What a toxin's helical face asks of a small binder

The target is a toxin of the RelE/StbE family from a Verrucomicrobiota bacterium, and the chain used here may be only one domain of it. Toxins of this kind belong to bacterial toxin-antitoxin pairs, in which a partner protein keeps the toxin in check. Structures and scores alike are computed: they say how good an interface is predicted to be, and no experiment stands behind them.

Target sequence: MDFKVIWTPRGLESLRSALEYVAERNPDAAARLGTAILRGVGRLEQFPHLGHVFHKLGRDDVREMPVRPYRVFYRVIEPQRVVYVLTVWHGARQEPDFQGDDIQ

The site is mostly helical. One stretch offers the target's Leu12, Leu15, Arg16 and Leu19; another runs from Pro27 and Asp28 through Ala30 and Ala31 to Thr35, Leu38 and Arg39. Beside them, a strand adds Lys4, Ile6 and Trp7. It is a greasy surface with charges around it.

The binder is a minibinder of 83 residues, built from three helices.

Starting binder: QDFIEEVDSLIDKFEKRLKKLGGSSPSPEFRFLQEKLNKIKAKHLEDKDGDDLEEVLRQLKANFEILNLILDLAEKKKKKKEQ

Structure prediction before any mutation:
């Protein structure tokens, strides 16, 4: 209620890709992962600072929340009371680049 | 108004699909999806006076896209068990 949580196109596509990848091997695990991600993201409406700052960017408005083995990256825009879900990222991958339109 | 009709359509389509697939003793995934649907219904009633209706509709469409994805996975899980 306090913050609007918005899935960016990249965020939605990355979620779909992650769930499809897991589902090829274990549909039950994919369903559980999907519900865990949505439940965690849902909490950002009330607790937008639940995840910790992604320090690599040198800014404090991009945060990450673990939903193992994935990391959910999101941006908090305090004046607008909005959270943008930026990407769902596998923890074993090289960390994502956030350039240009992702973090204006 | 077209916004309300489109939101109601999204809700109706998902709810019908959820009832068809879930049955009387739904799995944890189906219970989670019903919980999310109920929250969307409640939120829809609260947002009726919003100035940015296009943004609200875009967010709802994205939400239902995700919910349908999880529902697809739950259906696939059910089929795998039946084999």
């Amino acid at each position: 209620m306090d913050f609007k949580v918005i899935w960016t196109p990249r965020g939605l596509e990355s979620l779909r890709s992650a769930l499809e990848y897991v589902a090829e091997r274990n549909p039950d695990a994919a369903a559980r992962l999907g519900t865990a991600i949505l439940r965690g993201v849902g909490r950002l409406e009330q607790f937008p600072h639940l995840g910790h700052v992604f320090h690599k960017l040198g800014r404090d408005d991009v945060r990450e929340m673990p939903v193992r083995p994935y990391r959910v990256f999101y941006r908090v825009i305090e004046p607008q009371r909005v959270v943008y879900v930026l990407t769902v990222w596998h923890g074993a991958r090289q960390e994502p680049d956030f350039q240009g339109d992702d973090i204006q | 108004q077209d916004f309300i009709e489109e939101v109601d359509s999204l809700i109706d389509k998902f709810e019908k699909r959820l009832k068809k697939l879930g049955g009387s003793s739904p799995s944890p995934e189906f219970r989670f999806l019903q919980e999310k649907l109920n929250k969307i219904k409640a939120k829809h009633l609260e947002d009726k006076d919003g100035d940015d209706l296009e943004e609200v509709l875009r967010q709802l469409k994205a939400n239902f896209e995700i919910l349908n994805l999880i529902l697809d996975l739950a259906e696939k899980k059910k089929k795998k068990k039946e084999q």

Its second and third helices do the touching. On helix 2, Phe32 lies against the target's Thr35, Leu38 and Arg39. On helix 3, Ile66, Leu69, Ile70 and Leu73 cover the greasy patches, while Glu65 pairs with the target's Arg16 and Lys77 with its Asp28. Each mutant below is compared with the working design, the best found up to that point.

What happens if the binder's helix 2 takes Lys43 to Ser while helix 3 takes Glu65 to Leu? The mutant scores far below the working design, which stays as it was. Lys43 has no steady contact with the target, but Glu65 packs on the target's Leu12 and forms a salt bridge with its Arg16. With both substitutions in place, the model no longer settles on a convincing arrangement of the two proteins. Leu cannot pair with Arg16, which may be part of the reason, though the two changes were not separated.

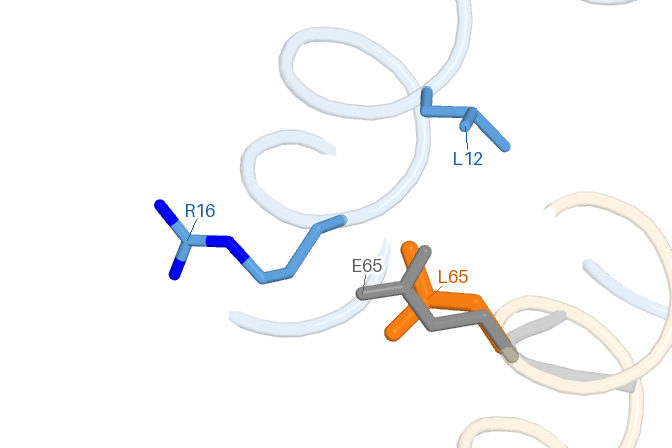
Close-up of Glu65 to Leu, with the old side chain in gray, the new one in orange, and the target's Leu12 and Arg16 in blue. Dashes in these pictures mark polar contacts in a single prediction; the text counts only contacts that most of the models share.

Can helix 3 take Ala62 to Thr together with Leu73 to Ala? This mutant scores above the working design and replaces it. Residue 62 has only a marginal contact with the target's Leu12, and as Thr it grazes Trp7 as well. Leu73 sat on the target's Leu19, Ala30 and Ala31; Ala73 keeps the two alanines and gives up Leu19. Nearby, the binder's Lys76 and Lys77 now reach the target's Pro27. A smaller side chain may let the helix fit more closely here, but the gain belongs to the pair.

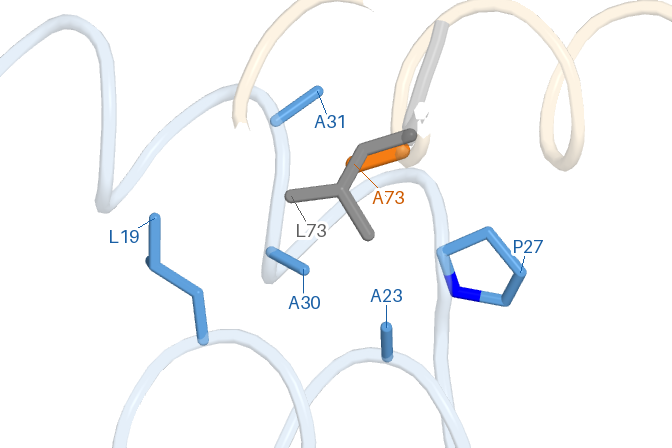
Close-up of Leu73 to Ala beside the target's Leu19, Ala23, Pro27, Ala30 and Ala31.

Would an aromatic ring serve better at the strand, with Gln59 to Phe? The mutant scores below the working design, so Gln59 stays. Gln59 rests on the target's Ile6, whereas Phe59 makes no steady contact at all. The binder's Glu55 gains a salt bridge with the target's Lys4, but Glu29 leaves Ala31 and Glu65 leaves Leu12. The ring seems not to find a place against this edge, and other contacts loosen with it.

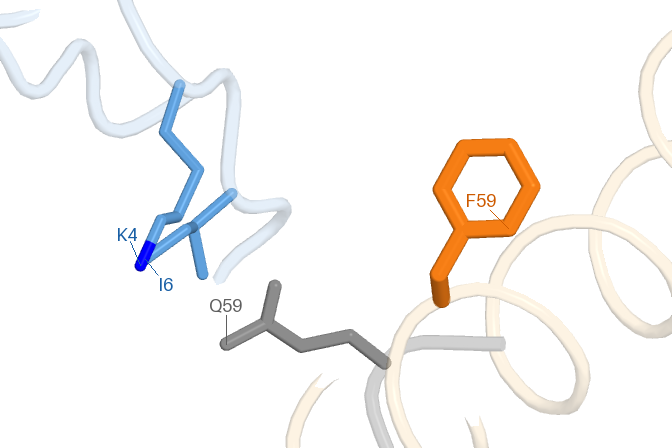
Close-up of Gln59 to Phe near the target's Lys4 and Ile6.

Helix 3 also carries Ala74, which only grazes the target's Ala31. What does Ala74 to Arg do? It puts the mutant far below the working design, and Ala74 is kept. The new Arg does form a salt bridge with the target's Asp28. Meanwhile the binder's Ala73 loses Ala31, Ile70 trades Leu38 for Ala31, and Gln59 slips from Ile6 to Lys4. One added charge pair probably does not repay the disturbed greasy packing.

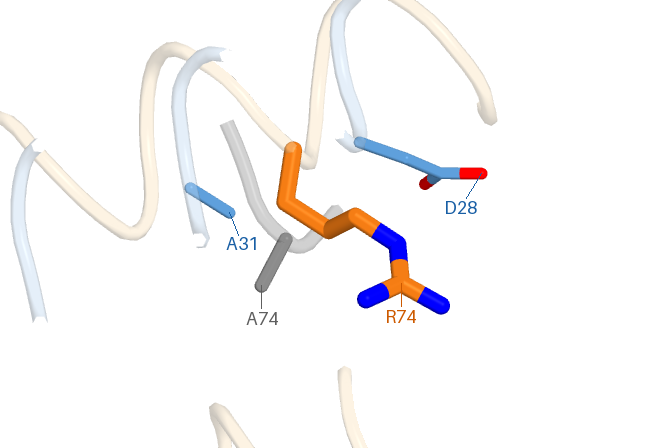
Close-up of Ala74 to Arg, with the target's Asp28 and Ala31.

On helix 2, how does the interface respond to Phe32 to Met? The mutant falls far below the working design, and Phe32 remains. Met32 still packs on the target's Thr35 and Leu38 but loses Arg39. Glu29 and Ile70 pick up Thr35, while Gln59 lets go of Ile6 and Ala73 of Ala31. Met is greasy but lacks the flat ring of Phe, which may be what this spot uses.

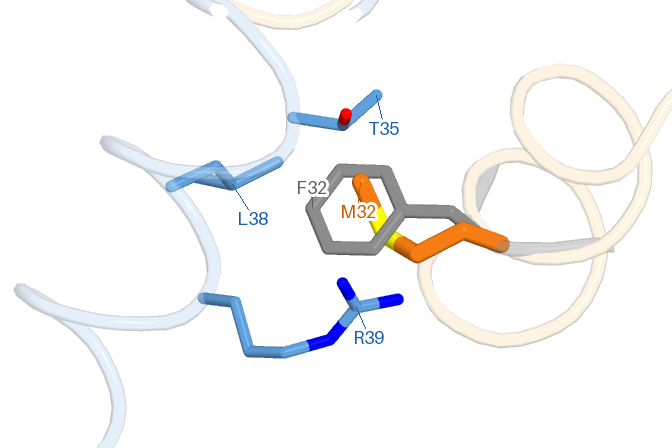
Close-up of Phe32 to Met against the target's Thr35, Leu38 and Arg39.

Glu29, also on helix 2, sits close to the target's Asp28, two like charges side by side. Does Glu29 to Ala, made along with Leu67 to Val on helix 3, help? The mutant scores far below the working design, so neither substitution is carried forward. Ala29 touches Thr35 instead of Ala31, and Val67 loses a faint contact with Leu38. Elsewhere Phe32 drops Thr35, Gln59 drops Ile6 and Glu65 drops Leu12. Both side chains shrink, and the binder may settle differently as a result, but the pair cannot be untangled.

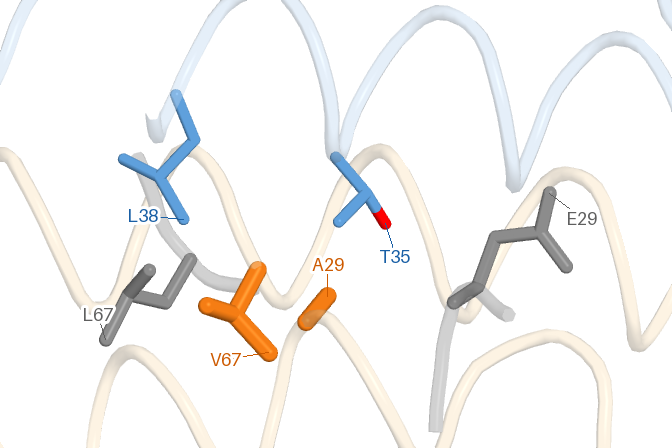
Close-up of Glu29 to Ala and Leu67 to Val, with the old binder laid onto the new pose and the target's Thr35 and Leu38 drawn.

And the very first residue, in a loop away from the target: what does Gln1 to Ser change? The mutant scores above the working design and takes its place. Neither Gln1 nor Ser1 has a steady contact with the target, and no other contact changes. Nothing at the interface explains the improvement.

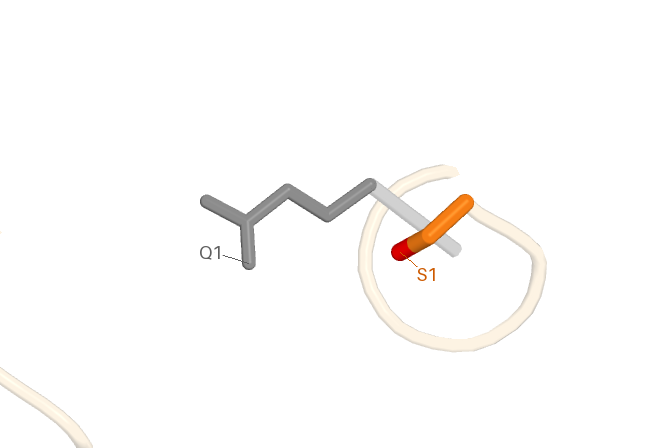
Close-up of Gln1 to Ser, with no target residue near enough to be drawn.

How about reshaping two spots at once, Glu35 to Asp on helix 2 and Leu69 to Phe on helix 3? This mutant lands far below the working design, which is unchanged. Glu35 barely met the target's Arg39, and the shorter Asp does not. Phe69 holds Leu15 and Arg16 and adds Leu12, but the binder's Glu65 loses both Leu12 and its salt bridge with Arg16. The bulkier ring may crowd Glu65 out, though the Asp could share the blame.

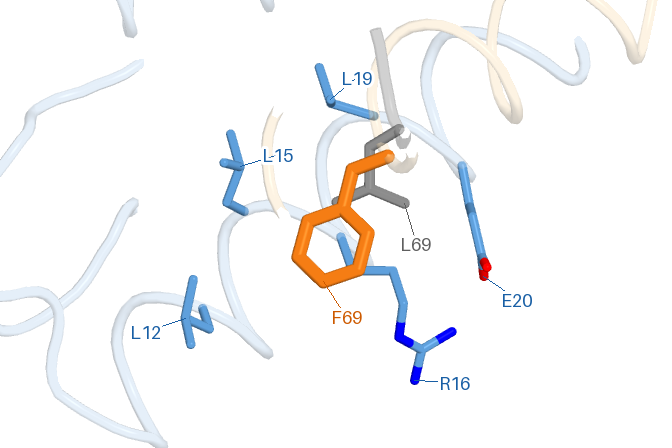
Close-up of Leu69 to Phe among the target's Leu12, Leu15, Arg16, Leu19 and Glu20.

What if the ring on helix 2 grows, with Phe32 to Trp? The mutant scores far below the working design, and Phe32 stays. Trp32 touches the same three target residues, Thr35, Leu38 and Arg39. Some contacts even appear, such as Ile70 on Ala31 and Thr62 on Trp7, but Glu29 moves off Ala31 and away from Asp28. Trp is larger than Phe, and the extra size may push helix 2 out of its place.

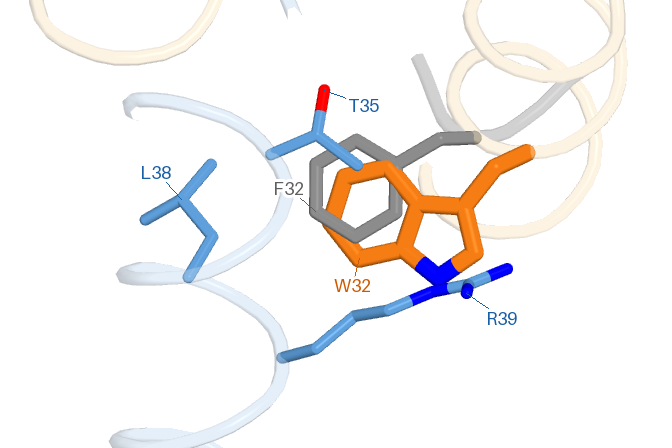
Close-up of Phe32 to Trp against the target's Thr35, Leu38 and Arg39.

Back at the strand, can a smaller, more polar ring do the job, with Gln59 to His? The mutant scores far below the working design, and Gln59 is retained. His59 still packs on the target's Ile6. Farther along helix 3, Leu69 loses Leu15 and Lys77 loses Pro27, while Lys36 gains Leu38. These shifts look modest for so large a drop, and the contacts do not really account for it.

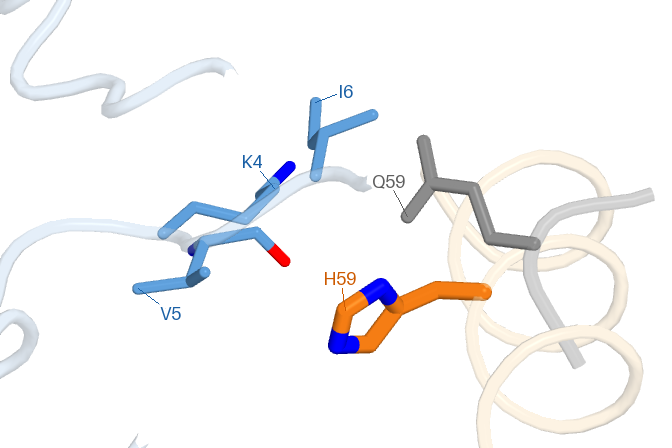
Close-up of Gln59 to His near the target's Lys4, Val5 and Ile6.

Thr62 only brushes the target's Trp7 and Leu12. What does a longer, greasier side chain do there, with Thr62 to Met? The mutant scores below the working design, so Thr62 stays. Yet Met62 packs firmly on Trp7, Thr8 and Leu12, and nothing is recorded as lost. More contact is not bringing a better predicted interface here, and the contacts do not say why.

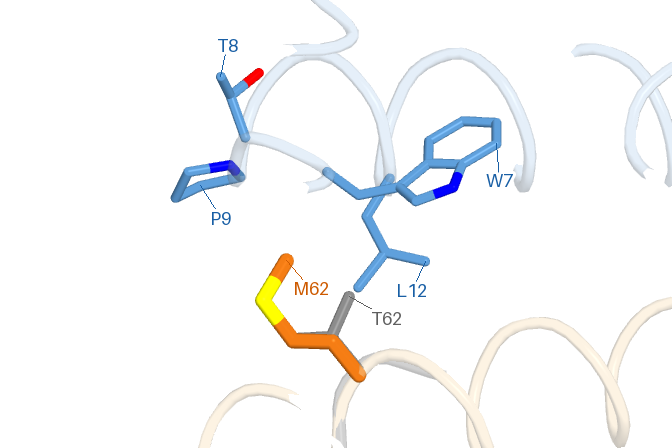
Close-up of Thr62 to Met with the target's Trp7, Thr8, Pro9 and Leu12.

If like charges meet at Glu29 and the target's Asp28, what does reversing one do, with Glu29 to Lys? The mutant scores far below the working design, and Glu29 is kept. Lys29 does form a salt bridge with Asp28, but it no longer packs on Ala31. That lost packing may matter, although simple charge matching would have suggested the opposite result.

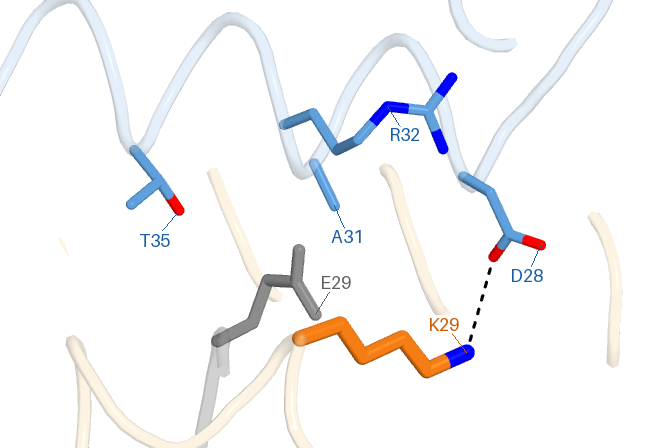
Close-up of Glu29 to Lys with the target's Asp28, Ala31, Arg32 and Thr35.

Consider Phe32 to Ile on helix 2 joined with Leu69 to Phe on helix 3: does moving the ring across the interface work? The mutant scores far below the working design, which holds. Ile32 keeps Arg39 but loses Thr35 and Leu38. Phe69 touches Leu15 and Arg16, just as Leu69 did, while Glu65 loses Leu12. The smaller, ringless Ile probably leaves helix 2 poorly anchored, but the two substitutions came together.

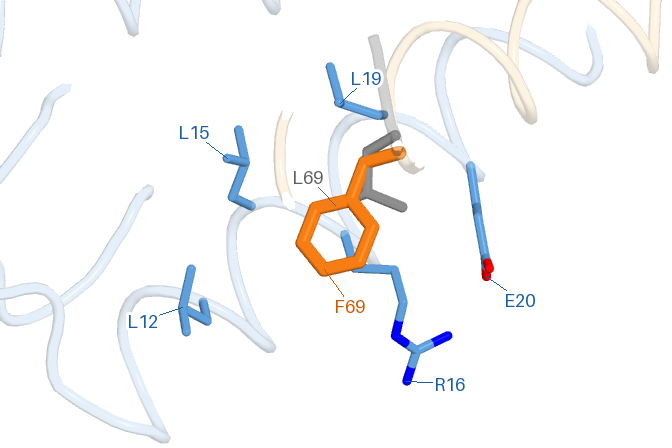
Close-up of Leu69 to Phe among the target's Leu12, Leu15, Arg16, Leu19 and Glu20.

Near the end of helix 3, Lys76 lies against the target's Pro27. What follows from Lys76 to Leu? The mutant scores above the working design and becomes the new one. Leu76 keeps Pro27 and adds Ala23. Both are nonpolar, so a greasy side chain probably suits them better than a charged one.

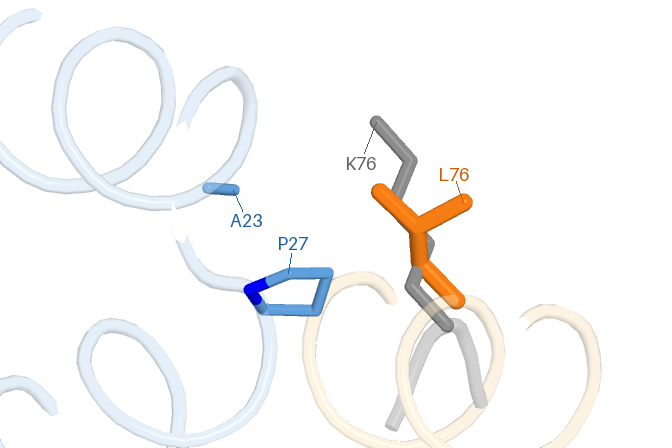
Close-up of Lys76 to Leu with the target's Ala23 and Pro27.

Next along the same helix, what do Ala74 to Leu and Lys81 to Ala do together? The mutant scores above the working design, and both substitutions are carried forward. Leu74 packs properly on the target's Ala31, which Ala74 only grazed. Residue 81 has no steady contact before or after. On helix 2, Glu29 gains Arg32 and Thr35. Greasy contact at Ala31 is a likely contributor, but this pair alone cannot prove it.

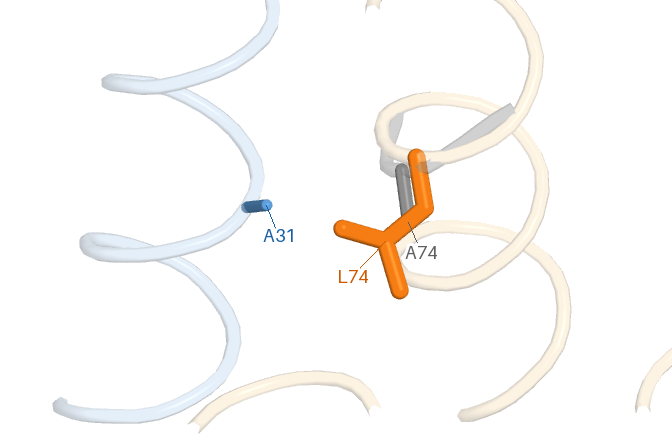
Close-up of Ala74 to Leu beside the target's Ala31.

Can the greasy core of helix 3 be rearranged, with Gln59 to Phe and Ile66 to Leu? The mutant scores about level with the working design, which is kept. Phe59 packs on the target's Lys4, where Gln59 had only faint contacts with Lys4 and Ile6. Leu66 holds Trp7 and Leu12 and keeps Leu38, but loses Leu15. Ile70 gains Thr35 as Glu65 gives up its packing on Arg16. Small gains and losses seem to cancel.

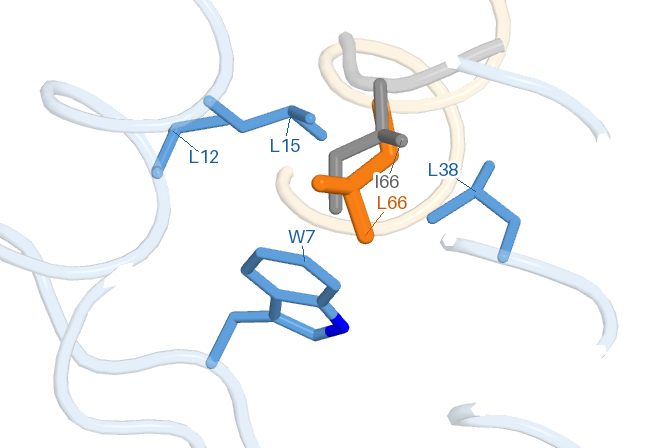
Close-up of Ile66 to Leu with the target's Trp7, Leu12, Leu15 and Leu38.

How much does the greasy nature of residue 74 matter, as tested by Leu74 to Gln? The mutant scores far below the working design, and Leu74 stays. Gln74 still packs on the target's Ala31, and Thr62 even gains Leu12. Since the contact survives, the likely difference is polarity: Gln is a poorer match for a nonpolar neighbor.

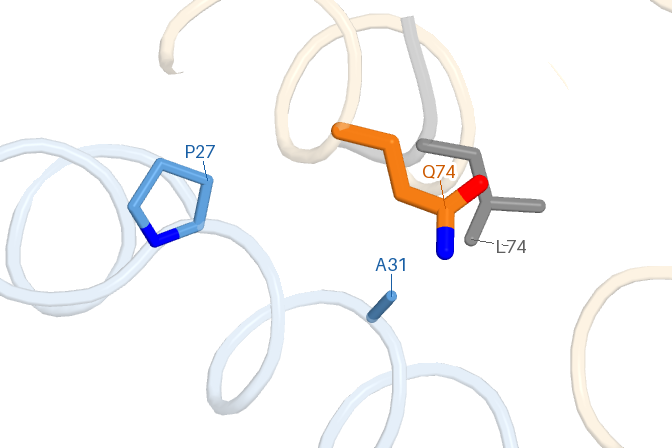
Close-up of Leu74 to Gln with the target's Pro27 and Ala31.

Finally, what do two residues away from the target contribute, with Glu6 to Ala on helix 1 and Val56 to Thr on helix 3? The mutant scores about level with the working design, so neither is adopted. Neither position has a steady target contact, before or after. The only recorded change is that Glu65 loses its packing on Arg16, which evidently costs little here.

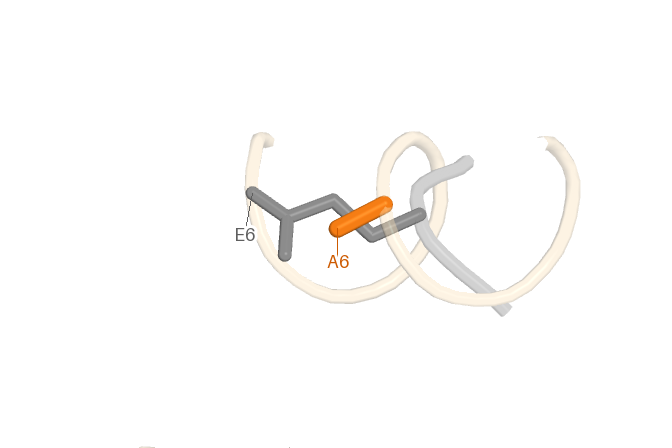
Close-up of Glu6 to Ala, with no target residue near enough to be drawn.

The best design overall is therefore the one carrying Gln1 to Ser, Ala62 to Thr, Leu73 to Ala, Ala74 to Leu, Lys76 to Leu and Lys81 to Ala. It scores far above the starting binder, and its predicted interface is a confident one.

Final binder: SDFIEEVDSLIDKFEKRLKKLGGSSPSPEFRFLQEKLNKIKAKHLEDKDGDDLEEVLRQLKTNFEILNLILDALELKKKKAEQ

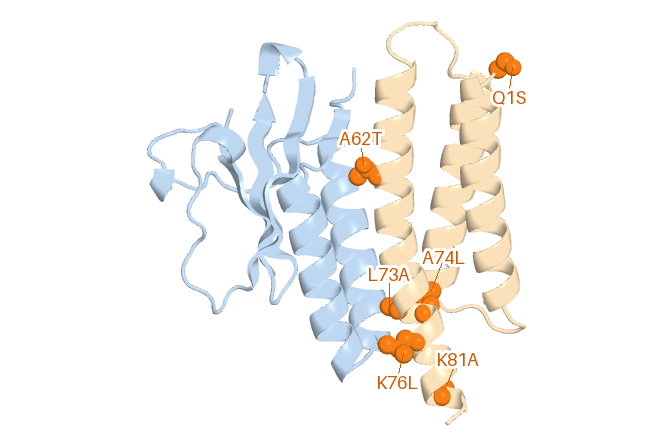
The whole final complex, with the target in pale blue, the binder in pale orange, and the side chains that differ from the start as orange spheres.

What, then, does this target want from a binder? The predictions favor two helices with a greasy center. On helix 2, position 32 should be Phe: Met and Trp each score far below it, as does Ile in a pair. Position 29 favors Glu despite the target's Asp28 nearby, since Lys fares far worse, and so does Ala in a pair.

On helix 3, Ile66, Leu69 and Ile70 cover the target's leucines. Leu69 looks better left alone, as both mutants with Phe there fell far, though each carried a second change. Leu at 66 appears tolerable, on the evidence of one paired test. Position 73 seems to suit a small Ala beside the target's Ala30 and Ala31, with the caveat that it arrived with Thr62. Position 74 wants a greasy Leu, not Arg or Gln, and position 76 prefers Leu to Lys against Ala23 and Pro27.

Charges belong at the rim. Glu65 facing Arg16 and Lys77 facing Asp28 are worth keeping, although Glu65 was replaced only alongside another change and Lys77 never was. At the strand, Gln59 is the safe choice: His and Phe score lower when tried alone, and Phe merely draws level when paired with Leu66.

The predictions advise against adding a salt bridge at the expense of greasy packing, and against counting contacts as gains in themselves. Arg74, Lys29 and Met62 all made new contacts, and all scored lower.